# Reading an antibody interface on the mRNA interferase YafQ

The starting design is an antibody Fv that sits across a patch of strands and loops on bacterial YafQ.

Target: MLIIQTTKQFEKDYKKIFKSGQKDMEKIKKIMTQLANSEQLEEKHRDHILIGNHIGRRECHIESDWLLIYRFIDEDKIRFERTGSHSELFS

Starting design: VH: EVQLQESGPGLVKPGGSLSLSCAASGFTLRYRIMSWVRQTPERGLEWVAYIDRLGDVLYAPSTVKGRFTVSRDNAKNTLYLQMNSLTSEDTAVYYCAAHHLKSSGYLAYWGQGTLVTVSS VL: DIQMTQSPASLSASVGDRVTITCRASENIGDDLAWYQQKPGKSPKLLVYNADDLAEGVPSRFSGSGSGTDFSLTISSLQPEDFATYYCQHSSRYTTTFGSGTKLEIK

Here is the predicted structure of the unmutated complex.
């Protein structure tokens, strides 16, 4: 299992979604656990290289407009960097 | 000792195909973003593609898309480049390179390079 | 895409000289810049990453500086083995771009 890291901005993003009460946070926890266990996600989650700034970032979909941005660090870590809607992350 | 070694030089006619391999020793490819980079005197260094640790590939726009395929075999510690529909503009020295583990945008280790010549 | 303008294209210098090579990005790339050295018939070698971090095994006479759009590589006291071509590279986009190179020749 990879060591999980988060950024300060991820913690803010997560907390905002949690406090909204509009999303099932068990969905994102399940996906994060699968990624940390090096499991391949189901096709519906569209896990892929994130195009744009900074080589090495990846994106997957918790839901169609609920994204999770992450990257691998060293041999043993995964860092979750952002989560939210397309407009919130790419505005 | 860390080493990357590309397959030997290739000569191919326009429209033909060629496969390159890159064997790594002294480190494992498994955790690395890997790239193919090519070089000519006229165009200098030109990034071709990279493949991440999960096997997803991002290709340089327009010049190689649809003609080149990158793959990796972590069990064999080897990176591959399949080149199809070659033209004289694809003549270059081809390098494989391993990205830096912590600063993944940078090419920490380079192979010695292999010459690909596309000529009638 | 981000263009990298390298200058000078070539430079003649003597052993012991202080040499500075510059690289300019067409837009702000923060510190997402690397420098490589390439000797004739050899592959490139990483010298500097993140604009000012020295790669492992690189002599301390090499240093990088800059941020944003303007970057430089300095060799504080040129050695015979430093005659080579030097390239900058940005890493802030999915398509990485190299500068056209600066050839450093012995005077």

HC and LC mark the antibody's heavy and light chains, each numbered sequentially, and residues without a prefix belong to YafQ. In CDR-H2, HC D52 and HC D56 form salt bridges with R58, flanked by nonpolar contacts with I49, I55 and F72. CDR-H3 reaches I55, R71 and D74, CDR-H1 meets E75, and CDR-L3 runs along the loop from I51 to H54.

All structures and binding effects here are computed, with nothing measured. Each candidate is built on, and compared with, the best design so far, the incumbent.

## HC R53H, HC V57T and HC S104E

HC R53 lies against F72 and hydrogen-bonds to the D74 backbone, HC V57 grazes I49, and HC S104 hydrogen-bonds to R71 and the I55 backbone. The candidate is computed to be strongly unfavorable, and its placement becomes uncertain. Lost hydrogen bonds may contribute, but the swaps cannot be judged separately.

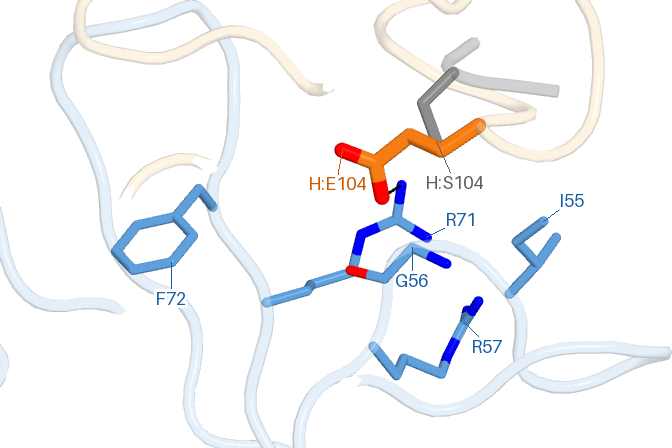
HC S104E near I55 and R71, with the old side chain gray, the new one orange and target residues blue. Throughout, dashed lines are the polar contacts of just the one model drawn; the text counts only contacts that most of the models share.

## HC Y50P, HC D56N and HC S104E

HC Y50 rests on I55, HC D56 touches I49 and pairs with R58, and HC S104 bonds to I55 and R71. Together these swaps are computed to be strongly unfavorable, with no reliable docking. Asparagine cannot keep a salt bridge and proline may distort CDR-H2, so this repeat of HC S104E says little about glutamate itself.

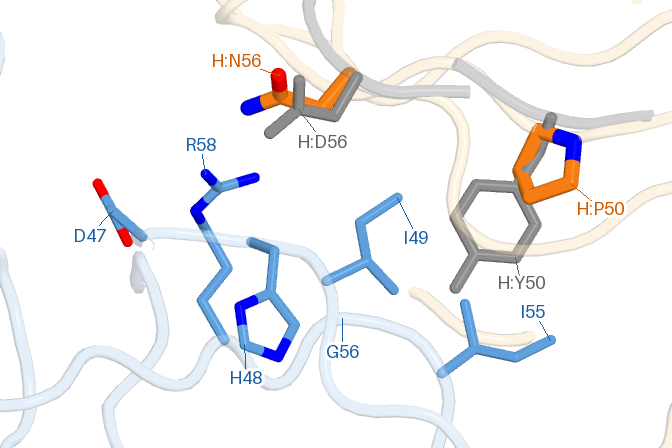
HC D56N and HC Y50P, laid onto the earlier design's pose, near I49, I55 and R58.

## HC L54I

HC L54 nestles against R58 and F72. Changing it to its isomer is computed to be unfavorable. Isoleucine keeps both partners, so the contacts do not explain the loss, though branching closer to the backbone may suit this turn less well.

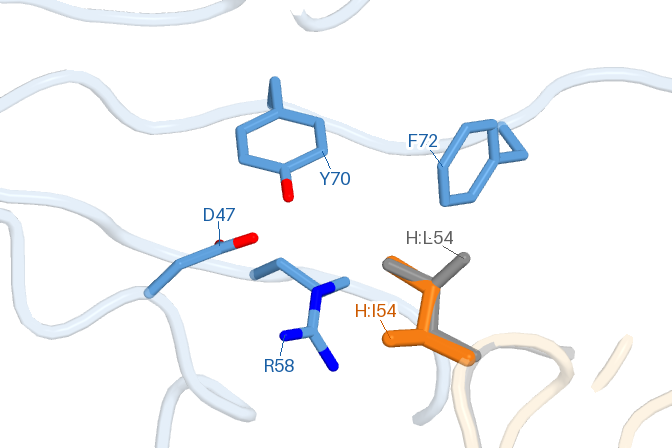
HC L54I beside R58 and F72.

## HC R53I, HC K102R and LC Y94K

HC R53 engages F72 and D74, HC K102 leans on D74, and LC Y94 covers I51 while its backbone bonds to G52. The combination is computed to be strongly unfavorable, leaving the binding mode unresolved. Isoleucine lacks arginine's side-chain donors, and lysine brings charge toward nonpolar I51; either could matter.

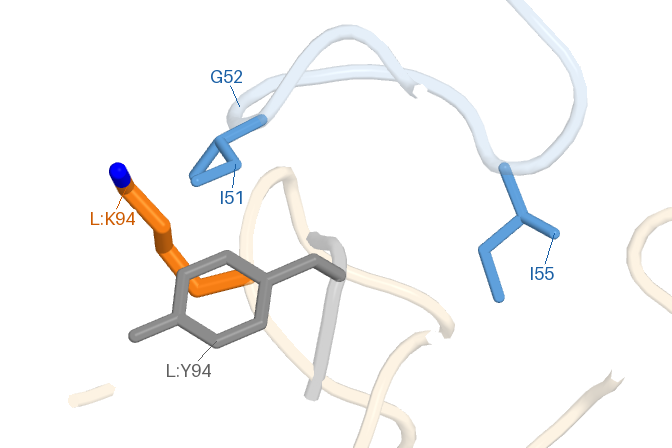
LC Y94K, laid onto the earlier design's pose, near I51, G52 and I55.

## HC Y50G and HC G105Y

Both positions face I55, HC Y50 closely and HC G105 only lightly. This candidate is computed to be strongly unfavorable, and no dependable complex emerges. It plausibly opens a gap on one side of I55 while crowding another.

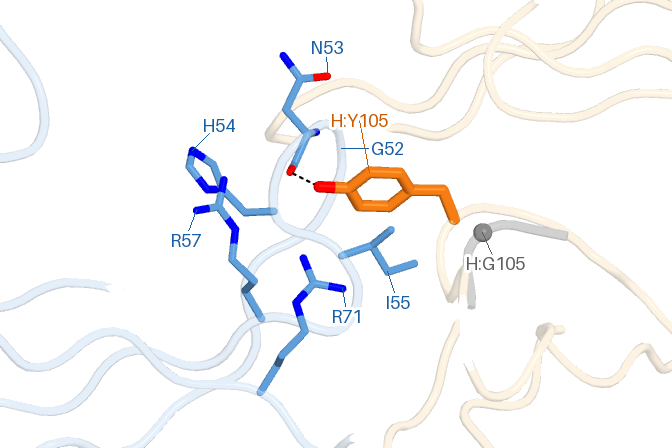
HC G105Y near N53, H54 and I55.

## HC R53K

This swap keeps the positive charge of the arginine that spans F72 and the D74 backbone. It is computed to be strongly unfavorable, and the Fv can no longer be placed with confidence. Charge alone is evidently insufficient. Arginine's flat guanidinium group can probably lie against a ring and donate a hydrogen bond in a way lysine cannot match.

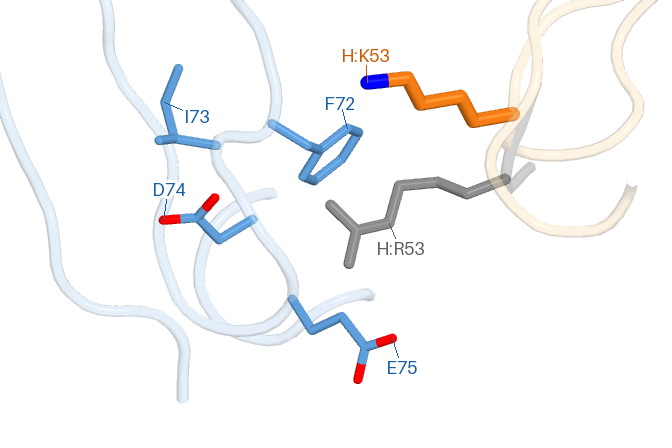
HC R53K near F72 and D74.

## HC L58I

HC L58 sits against I49. Isoleucine here is computed to be favorable and enters the incumbent. It retains I49, while LC R93 gains a backbone hydrogen bond with I55 and LC T96 closes onto that same residue. Beta-branched side chains suit strands, so the swap may help the Fv settle against the target loop.

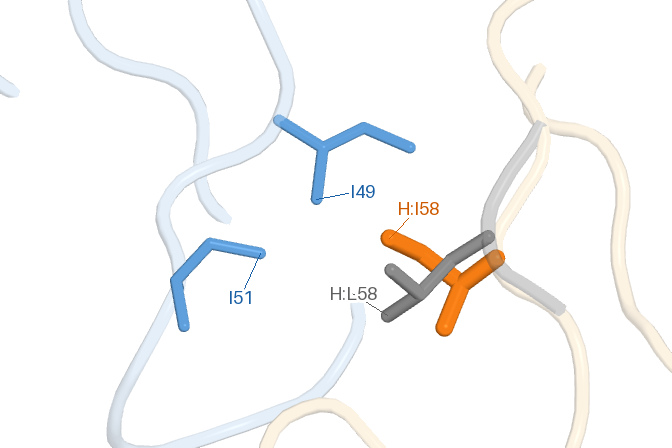
HC L58I beside I49 and I51.

## HC S104P and LC Y94G

HC S104 hydrogen-bonds to I55 and R71, and LC Y94 lies over I51 and G52, pairing with the G52 backbone. The pair is computed to be favorable, and both swaps are carried forward.

HC P104 now rests on R71, and HC I58 extends to I51. CDR-L3 shifts its pairing: LC G94 bonds to the N53 backbone and LC R93 to that of G52, while LC R93 and LC T96 give up their new hold on I55. Proline may stiffen CDR-H3 and glycine may free CDR-L3 to realign, but neither is tested alone.

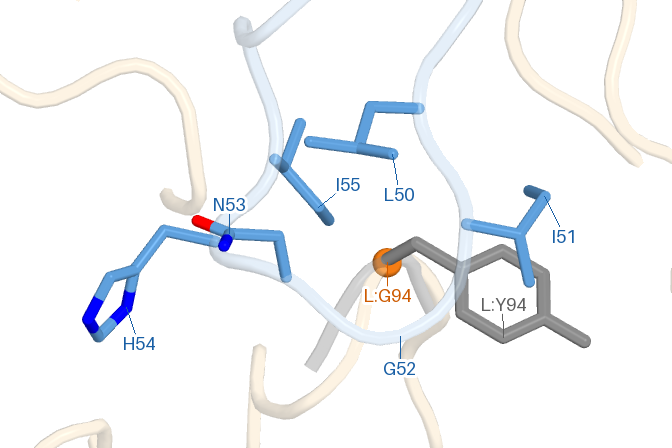
LC Y94G along I51, G52 and N53.

## HC Y50I

The ring of HC Y50 lies against I55. Its replacement is computed to be unfavorable. Isoleucine only brushes I55, and HC I58 loses I51, suggesting that this position needs reach as well as nonpolar character.

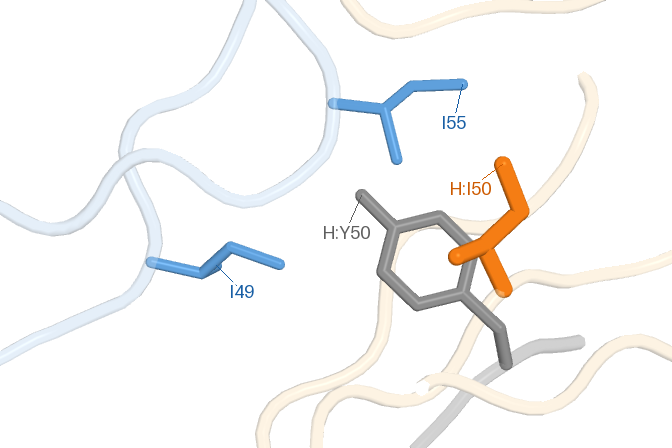
HC Y50I near I49 and I55.

## HC R53W and LC T96V

HC R53 still holds F72 and the D74 backbone, while LC T96 skims I55. The result is computed to be strongly unfavorable. Tryptophan keeps F72 but loses the hydrogen bond, and valine remains marginal. Other residues gather around I55 as HC I58 leaves I51 and LC R93 leaves G52. The missing arginine is the likelier cause, given the lysine result.

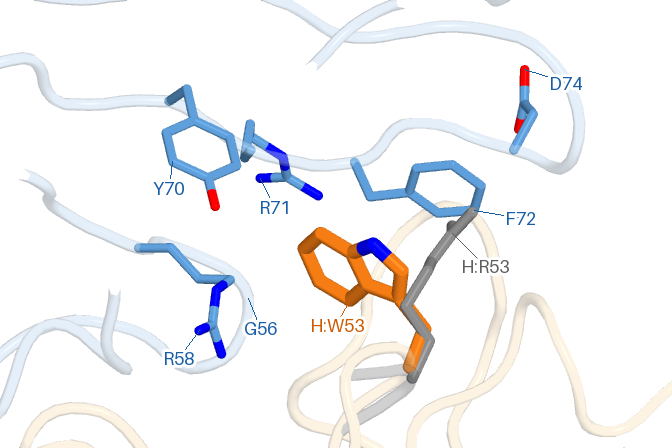
HC R53W near F72 and D74.

## HC Y31R, HC K102D and LC R93H

HC Y31 rests on E75, HC K102 now just reaches R71 and D74, and LC R93 lies against G52, backbone bonded to backbone. This set is computed to be strongly unfavorable. HC R31 gains a salt bridge with E75, but HC D102 puts negative charge near D74 and LC H93 loses the G52 bond. Those costs may outweigh the new ion pair.

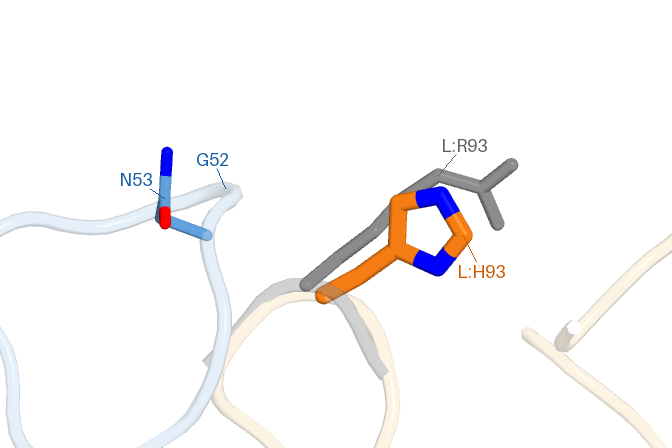
LC R93H beside G52 and N53.

## HC L101R

HC L101 makes a packing contact with D74. Arginine in its place is computed to be unfavorable, although it forms a salt bridge with D74. An exposed ion pair may not repay the costs of shedding water and losing leucine's fit.

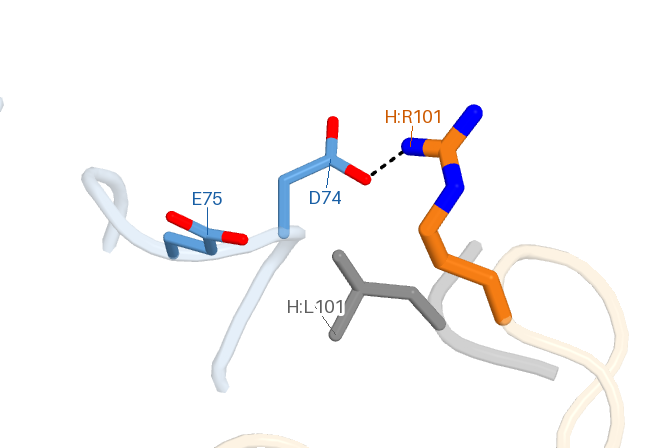
HC L101R near D74 and E75.

## HC Y31G, HC Y50W and LC D32G

HC Y31 contacts E75, HC Y50 contacts I55, and LC D32 hydrogen-bonds to H54. The candidate is computed to be strongly unfavorable. Tryptophan spans I49 and I55, but the glycines surrender E75 and H54, and LC G94 switches its bond from N53 to G52. Losses at the rim may be responsible, and tryptophan's own effect is unknown.

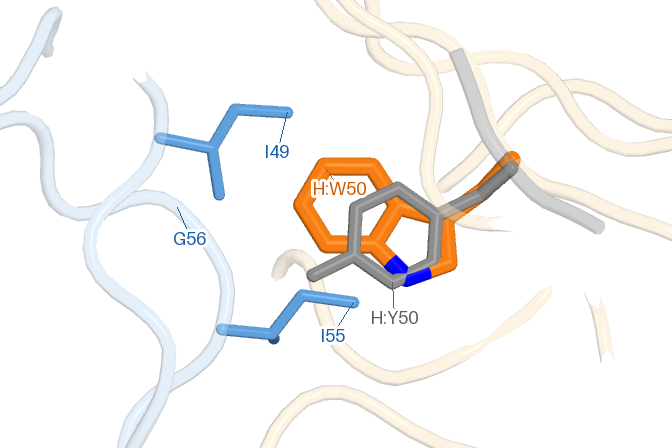
HC Y50W near I49, I55 and G56.

## HC L29I, HC K102E and LC R93K

HC L29 has no lasting target contact, HC K102 grazes R71 and D74, and LC R93 lies against G52 and bonds to its backbone. These swaps are computed to be favorable, and all join the incumbent.

HC I29 stays off the target, and LC K93 preserves the G52 contacts. HC E102 adds a hydrogen bond from its backbone to R71, despite carrying like charge near D74. That bond, which the earlier aspartate did not make, could explain the gain, but no swap is isolated.

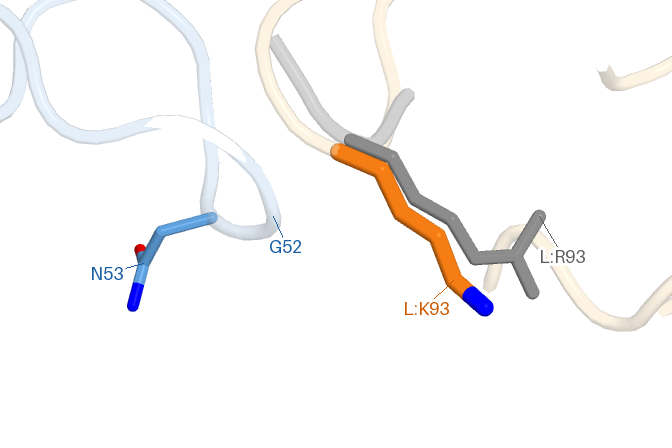
LC R93K beside G52 and N53.

## HC L54F, HC G105N and LC S91L

HC L54 contacts R58 and F72, while HC G105 and LC S91 sit at the fringe of I55. Enlarging them together is computed to be strongly unfavorable. Phenylalanine keeps leucine's partners, HC N105 bonds to the N53 and I55 backbones, and LC L91 presses on both residues. However, the bonds from HC E102 to R71 and LC D32 to H54 disappear, as though the bulk displaces the target loop.

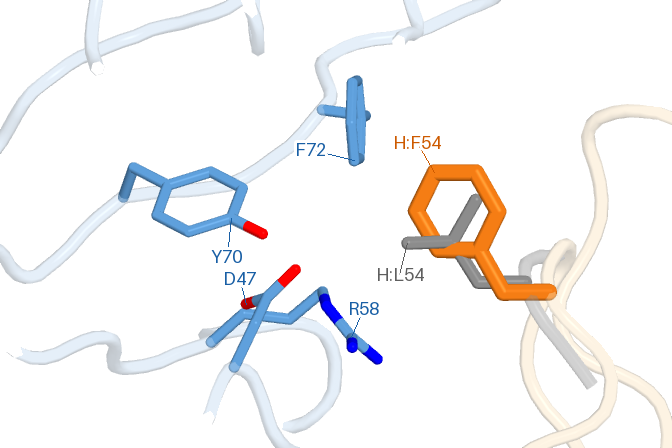
HC L54F beside R58 and F72.

## LC S91M

LC S91 makes only glancing contact with I55. On its own, methionine is computed to be strongly unfavorable. It meets I55, as HC I33 and HC P104 now do, but CDR-H3 lets go of R71 and LC D32 loses H54. The same hydrogen bonds broke in the candidate carrying leucine here, suggesting that a large side chain wedges the interface out of position.

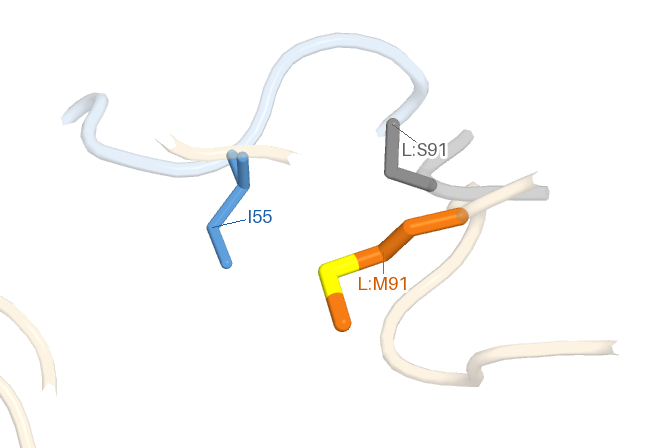
LC S91M beside I55.

## HC I33L, HC G105W and LC S91V

All of these positions lightly touch I55, and HC I33 also brushes G56. The candidate is computed to be strongly unfavorable, with no trustworthy pose to inspect. Crowding around I55 would fit the earlier results, though no single swap can be blamed.

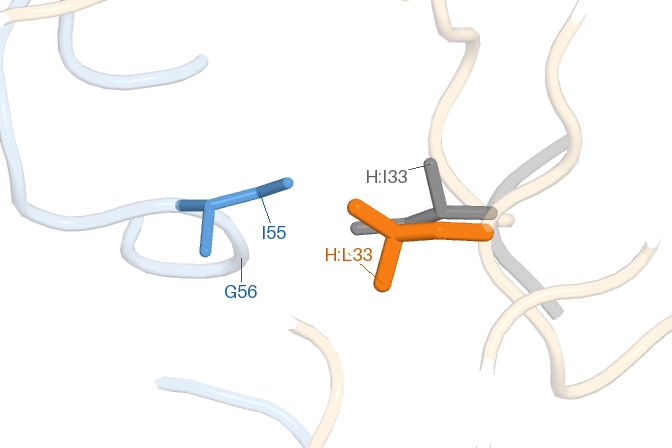
HC I33L near I55 and G56.

## What YafQ asks of a binder

The best design overall carries HC L29I, HC L58I, HC K102E, HC S104P, LC R93K and LC Y94G. It is computed to be much more favorable than the start, and its interface is predicted with confidence.

Final design: VH: EVQLQESGPGLVKPGGSLSLSCAASGFTIRYRIMSWVRQTPERGLEWVAYIDRLGDVIYAPSTVKGRFTVSRDNAKNTLYLQMNSLTSEDTAVYYCAAHHLESPGYLAYWGQGTLVTVSS VL: DIQMTQSPASLSASVGDRVTITCRASENIGDDLAWYQQKPGKSPKLLVYNADDLAEGVPSRFSGSGSGTDFSLTISSLQPEDFATYYCQHSSKGTTTFGSGTKLEIK

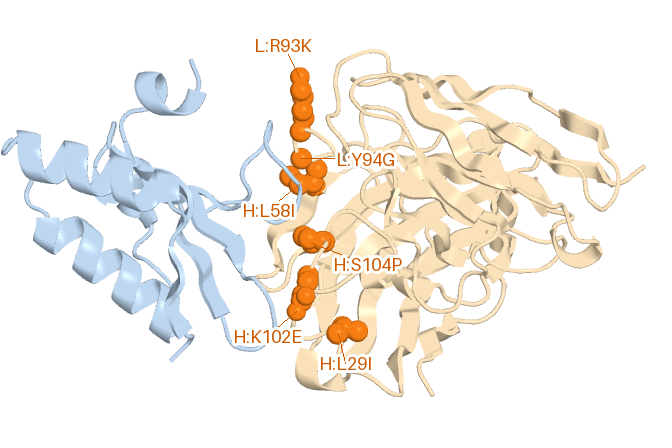
The final complex, with YafQ pale blue, the Fv pale orange and side chains that differ from the start as orange spheres.

The predictions favor a core built on CDR-H2: arginine at HC 53 for F72 and the D74 backbone, leucine at HC 54 for R58 and F72, tyrosine at HC 50 for I55, and isoleucine at HC 58 for I49 and I51. The aspartates at HC 52 and HC 56 pair with R58 in both the starting and final designs, although neither is tested alone.

Around that core, they favor leucine at HC 101 against D74, HC E102 and HC P104 against R71, and backbone pairing of LC K93 and LC G94 with G52 and N53. The choices at those last four positions are supported only in combination. HC Y31 on E75 and LC D32 on H54 complete the rim.

The predictions argue against replacing HC R53, even conservatively, and against bulk near I55 at LC 91 and possibly HC 105. Extra packing on I55 or a new salt bridge with D74 or E75 is no assurance of better predicted binding, especially when established hydrogen bonds are lost along the way.